Scientist: The target is an HD domain-containing protein from Gammaproteobacteria: MNQTTPPVLLSTEERQAVLEHTTGCFALPPHSPHGPDHWHRVRHNGLLLAETTGANPRVIELFAFFHDSCRETDGWDIEHGPRGADLALAAFTKGRLPASQAELDLLVVACQGHTVERSHADPTIATCWDADRLDLPRVGITVNPDYLCTTAARDPQVIAAAEARAKSREPRFPE

The starting binder is: MKTPFEKYLEELEKLAKTYSPSEVKEKGEKIIEEGVNGLDSDVTVQMILEDFVKALEEERKKQ

Colleague: All structures and outcomes here are predictions, with no experiments behind them.

Scientist: The first candidate is D51Y. In the binder's third helix, D51 lies against the target's Y147 and hydrogen-bonds to it. Does this mutation make a better binder?

Colleague: No, a worse one, by prediction. Y51 cannot be placed reliably, but a bulky ring may be unable to reproduce the short carboxylate's hydrogen bond.

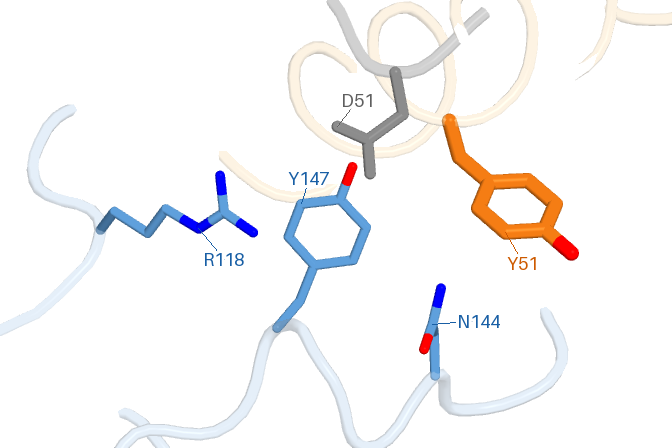
D51Y near the target's R118, N144 and Y147, with the old side chain gray, the new one orange and target residues blue. In every panel, a dashed line is a polar contact in that particular model; the text goes by what most predictions agree on, which may be fewer bonds.

Scientist: T44, in the same helix, rests against the target's L136 and Y147. If T44H were the only difference, would binding remain the same?

Colleague: Yes, it is predicted to stay about level. The histidine's position is uncertain, so its contacts offer no explanation. We keep the starting design.

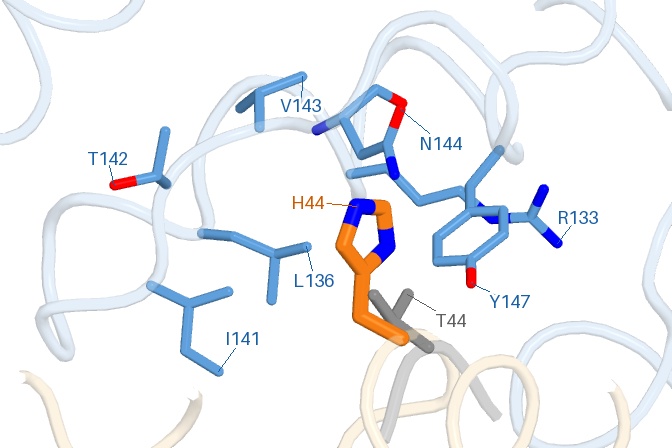
T44H beside the target's R133, L136 and Y147.

Scientist: Take L39I with D40E, in the loop before that helix. L39 has no consistent target contact, and D40 grazes the target's H34 and D74. Do they improve, impair or maintain binding?

Colleague: They likely maintain it. I39 still has no regular partner, while the longer E40 reaches the target's H34 and V139. That added contact brings the pair no clear benefit, and neither is kept.

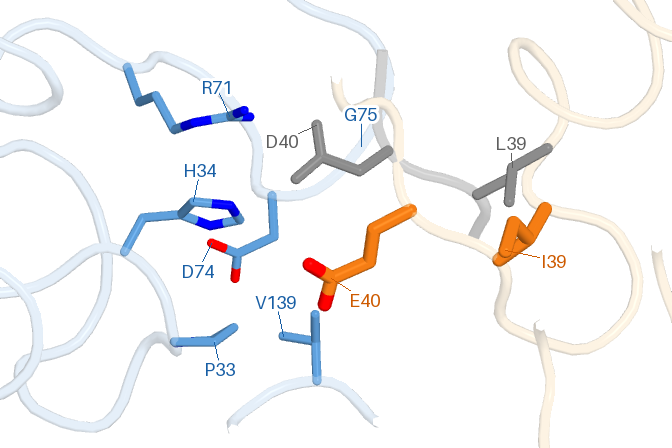
L39I and D40E near the target's H34, D74 and V139.

Scientist: I32, in the binder's second helix, leans on the target's W76. Is I32S harmful or helpful to the complex?

Colleague: Neither; it is predicted to be roughly neutral, and is not kept. Serine's placement is unclear, but the result suggests that isoleucine's hydrophobic bulk contributes little here.

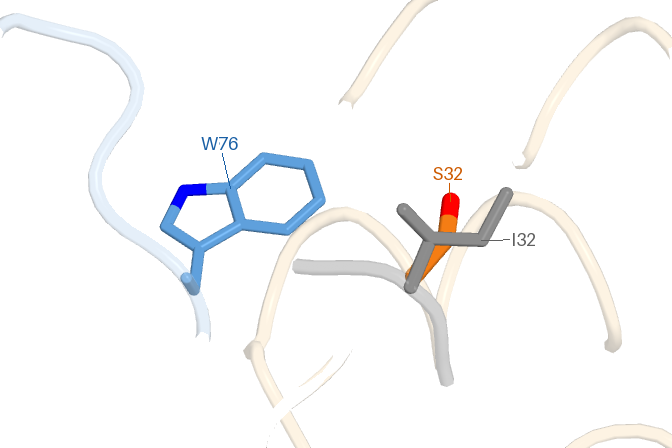
I32S beside the target's W76.

Scientist: Now I32Q with T44V, changing the residue against the target's W76 and the one against its L136 and Y147. Beneficial, detrimental or neutral?

Colleague: Beneficial, with a large predicted gain, so this becomes the running best. Q32 only brushes W76, while V44 keeps both partners and adds the target's R133. Valine replaces threonine's hydroxyl with a methyl, which plausibly suits a leucine and an aromatic ring. Because the mutations arrive together, neither can take the credit alone.

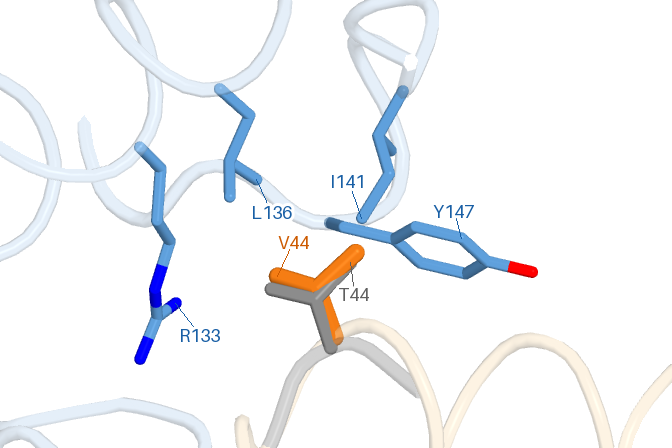
T44V among the target's R133, L136, I141 and Y147.

Scientist: On that design, consider E33Q with D51P. The binder's E33 lies against the target's W76, and D51 hydrogen-bonds to Y147. Would they tighten or loosen the grip?

Colleague: Loosen it considerably, the predictions say. Neither new residue has a dependable position. Proline removes the hydrogen-bonding side chain and tends to distort helices, a plausible cause, though E33Q may contribute.

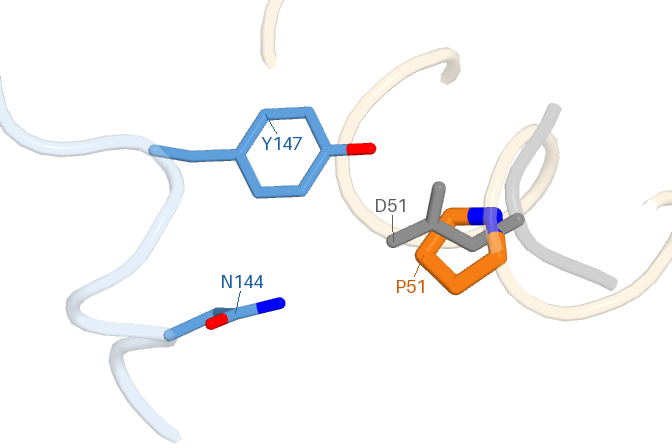
D51P near the target's N144 and Y147.

Scientist: The binder's loop residue D42 lightly touches the target's T115 and L136. Does D42E make a better binder?

Colleague: No, it is predicted to be worse. Yet E42 forms a salt bridge with the target's R71, contacts W76 and I78, and hydrogen-bonds to the backbone of D77. These contacts don't explain the loss. Aspartate often caps the start of a helix, and glutamate may do that less well.

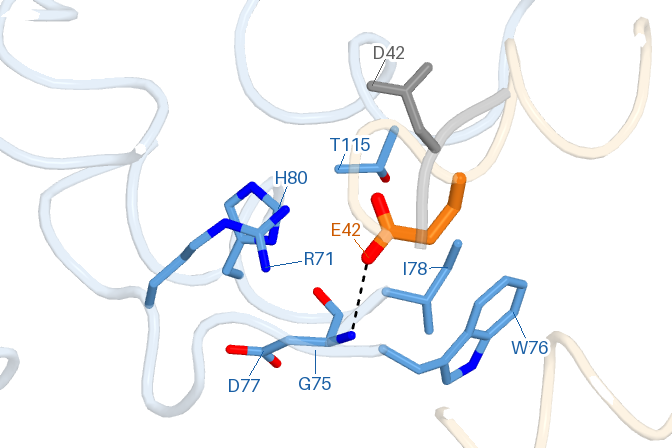
D42E near the target's R71, W76, D77 and I78.

Scientist: Suppose D42Y and D51N were the only differences from the running best, altering the light contact with the target's T115 and L136 and the hydrogen bond to Y147. Would binding remain the same?

Colleague: No, predicted binding drops sharply. Neither replacement can be located with confidence. Two negative charges disappear and a large ring enters the loop, but I cannot separate those effects.

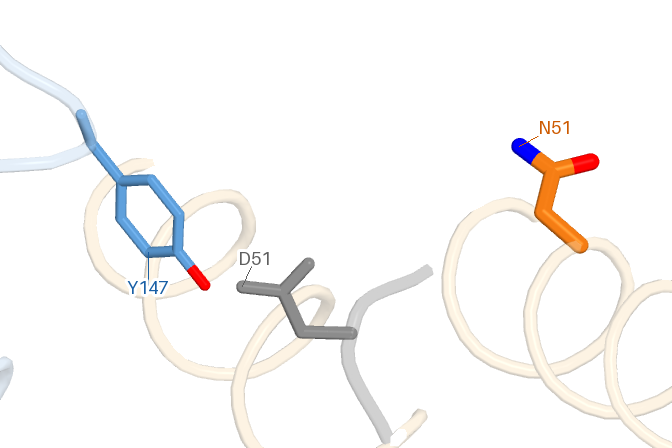
D51N beside the target's Y147, with the variant laid onto the earlier design's pose.

Scientist: Next are V43R and E50L, in the third helix. V43 sits against the target's T115 and V116, sharing a backbone hydrogen bond with T115, and E50 forms a salt bridge with its R118. What is your estimate?

Colleague: They likely impair binding, and badly. Their arrangement is uncertain. Arginine may be too long for the valine's site, and leucine cannot pair with R118's charge, so either could be responsible.

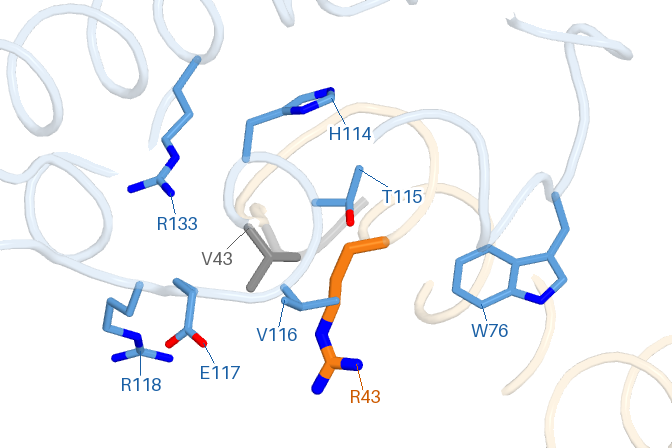
V43R near the target's T115, V116, E117 and R118.

Scientist: What about G35F with E50W? G35, in a binder loop, skims the target's W76, and E50 has that salt bridge to R118. Harmful or helpful?

Colleague: Very harmful, by prediction, and no trustworthy arrangement emerges. Tryptophan gives up the charge pairing, while replacing glycine may restrict a bend the loop needs.

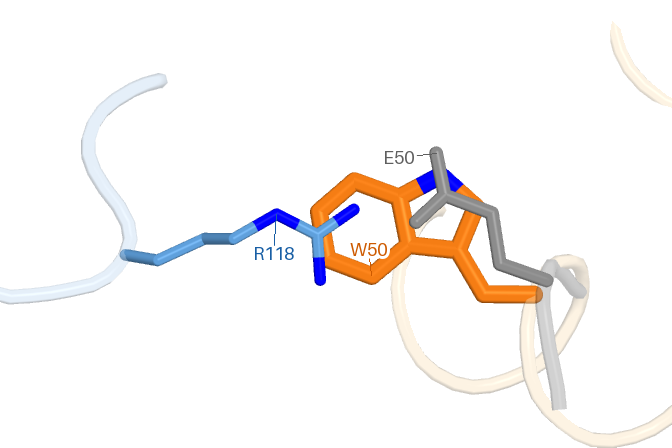
E50W beside the target's R118, with the variant laid onto the earlier design's pose.

Scientist: The binder's loop residue S41 touches the target's W76 and hydrogen-bonds to the backbone of D77. Which label fits S41D: beneficial, detrimental or neutral?

Colleague: Beneficial in the predictions, and it joins the running best. D41 keeps those interactions and adds a salt bridge to the target's R71, a hydrogen bond to T115, and contact with D77 and I78. Elsewhere, the binder's T3 meets the target's V139 and G140, and its D40 meets G75. E42 also reached R71, so the benefit probably depends on supplying the charge from position 41 while leaving D42 intact.

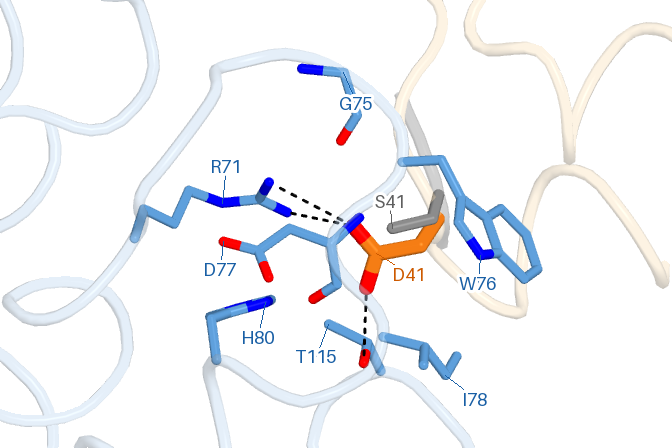
S41D among the target's R71, W76, D77, I78 and T115.

Scientist: V45, in the third helix, only just reaches the target's I141. Would V45I tighten or loosen the grip?

Colleague: It is predicted to tighten it, so we carry I45 forward. It settles against I141, the extra carbon probably closing a small hydrophobic gap. The binder's L39 also gains a backbone hydrogen bond with the target's W76, though T3 loses touch with G140.

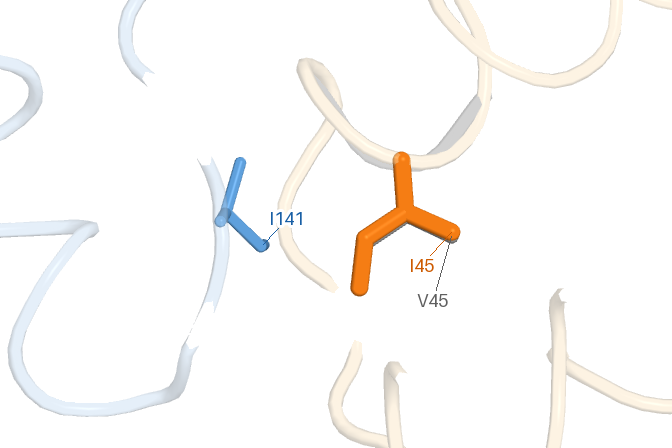
V45I beside the target's I141.

Scientist: In this design, the binder's D42 sits close to the target's D132, a like charge. Does D42F make a better binder?

Colleague: No, a far worse one, as modelled. F42 makes a backbone hydrogen bond with the target's T115, but the pose shifts. Binder residues V43 and D51 gain contacts with the target's R118 and N144, while T3, L39 and D40 lose their hydrogen bonds to V139, W76 and H34. Aspartate may shape this loop in a way that outweighs the repulsion, which would also fit D42E and the pair containing D42Y.

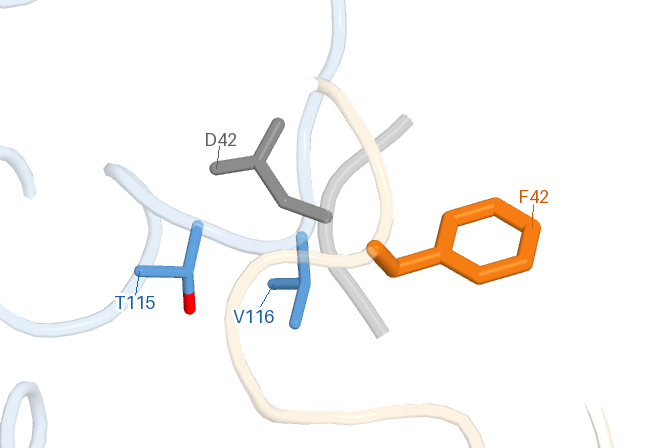
D42F near the target's T115 and V116, with the old binder laid onto the new pose.

Scientist: The binder's V43 rests on the target's T115 and V116, with a backbone hydrogen bond to T115. With V43L alone, would binding remain the same?

Colleague: No, a steep decrease is predicted. L43 keeps both neighbors and reaches the target's E117, but the backbone bond is gone. The binder's D41 gains a bond to the target's I78 backbone, while T3 loses V139 and L39 loses its bond to W76. A longer side chain probably nudges the binder out of alignment, as arginine may have done.

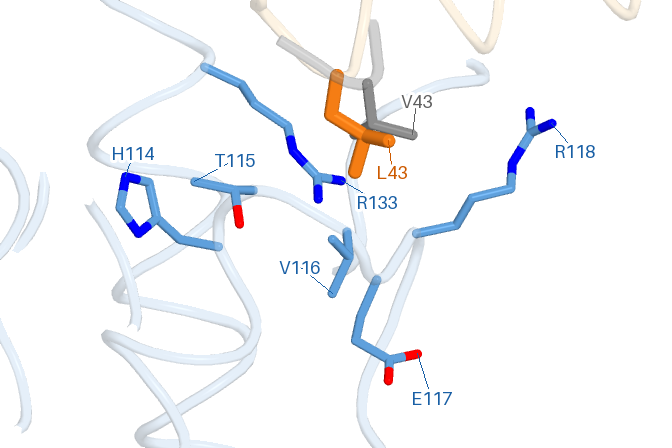
V43L near the target's T115, V116 and E117.

Scientist: Estimate whether E50N, at the salt bridge with the target's R118, improves, impairs or maintains binding.

Colleague: It likely impairs it. The shorter, uncharged N50 finds no lasting target contact. This mutation stands alone, so it supports a role for the salt bridge more directly than the earlier pairs do.

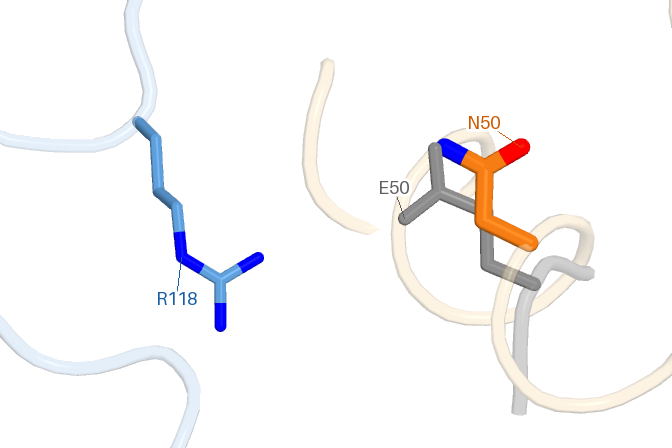
E50N beside the target's R118.

Scientist: Consider P4V with I48W. P4, in the binder's first helix, has no regular target contact, and I48, in the third, lies against the target's Y147. Harmful or helpful?

Colleague: Strongly harmful, by prediction. V4 stays clear of the target, and W48 still meets Y147. Despite small gains nearby, the binder's T3 trades the target's V139 for G140, and L39 loses its bond to W76. Tryptophan may crowd the interface, or losing proline may alter the first helix's start.

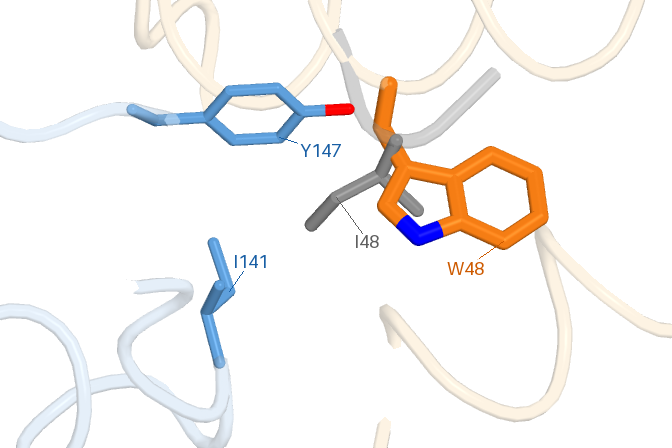
I48W near the target's I141 and Y147.

Scientist: Q32 now lies against the target's W76, and Q32I would restore the starting residue. Beneficial, detrimental or neutral?

Colleague: Detrimental, with a large predicted loss. I32 makes only slight contact with W76, and the binder's E33 and D51 no longer rest against the target's W76 and Y147. Glutamine evidently matters in this setting, perhaps by helping seat the helices, although the contacts leave the size of the effect unexplained.

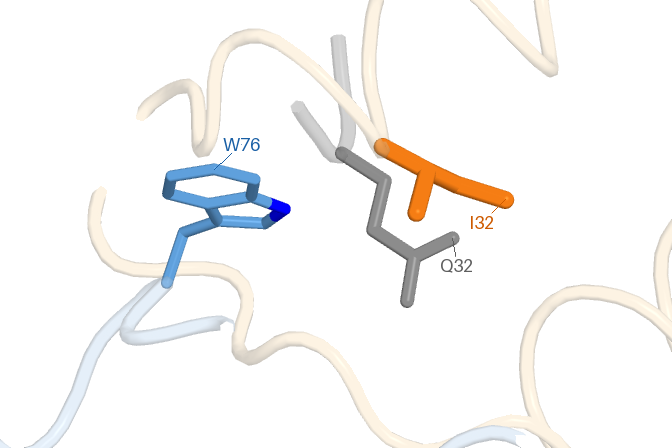
Q32I beside the target's W76.

Scientist: Which design is best overall?

Colleague: The one carrying I32Q, S41D, T44V and V45I. It is predicted to bind far better than the start, with a confidently modelled interface: MKTPFEKYLEELEKLAKTYSPSEVKEKGEKIQEEGVNGLDDDVVIQMILEDFVKALEEERKKQ

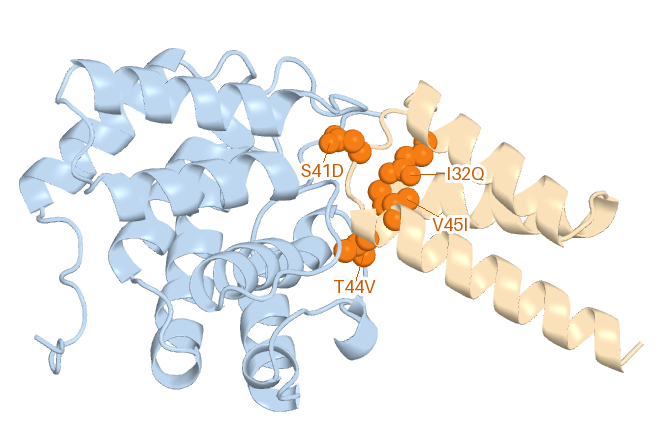
The whole final complex, with the target pale blue, the binder pale orange and side chains that differ from the start as orange spheres.

Scientist: What does this target want from a binder?

Colleague: The predictions favor modest hydrophobic side chains along the third helix: V43 against the target's T115 and V116, V44 against L136 and Y147, I45 against I141, and M47 and I48 around Y147. They also favor well-placed acids, with D41 at the target's R71, E50 at R118 and D51 at Y147. Glutamine is preferred over isoleucine at binder position 32, beside the target's W76, and aspartate at 42 despite the neighboring like charge.

They argue against lengthening residues 42 or 43, removing the charge at 50, or putting tyrosine at 51. Tryptophan at 48 is also suspect, though it appears only in a pair. Extra contacts seem to help only when the existing alignment and backbone hydrogen bonds survive.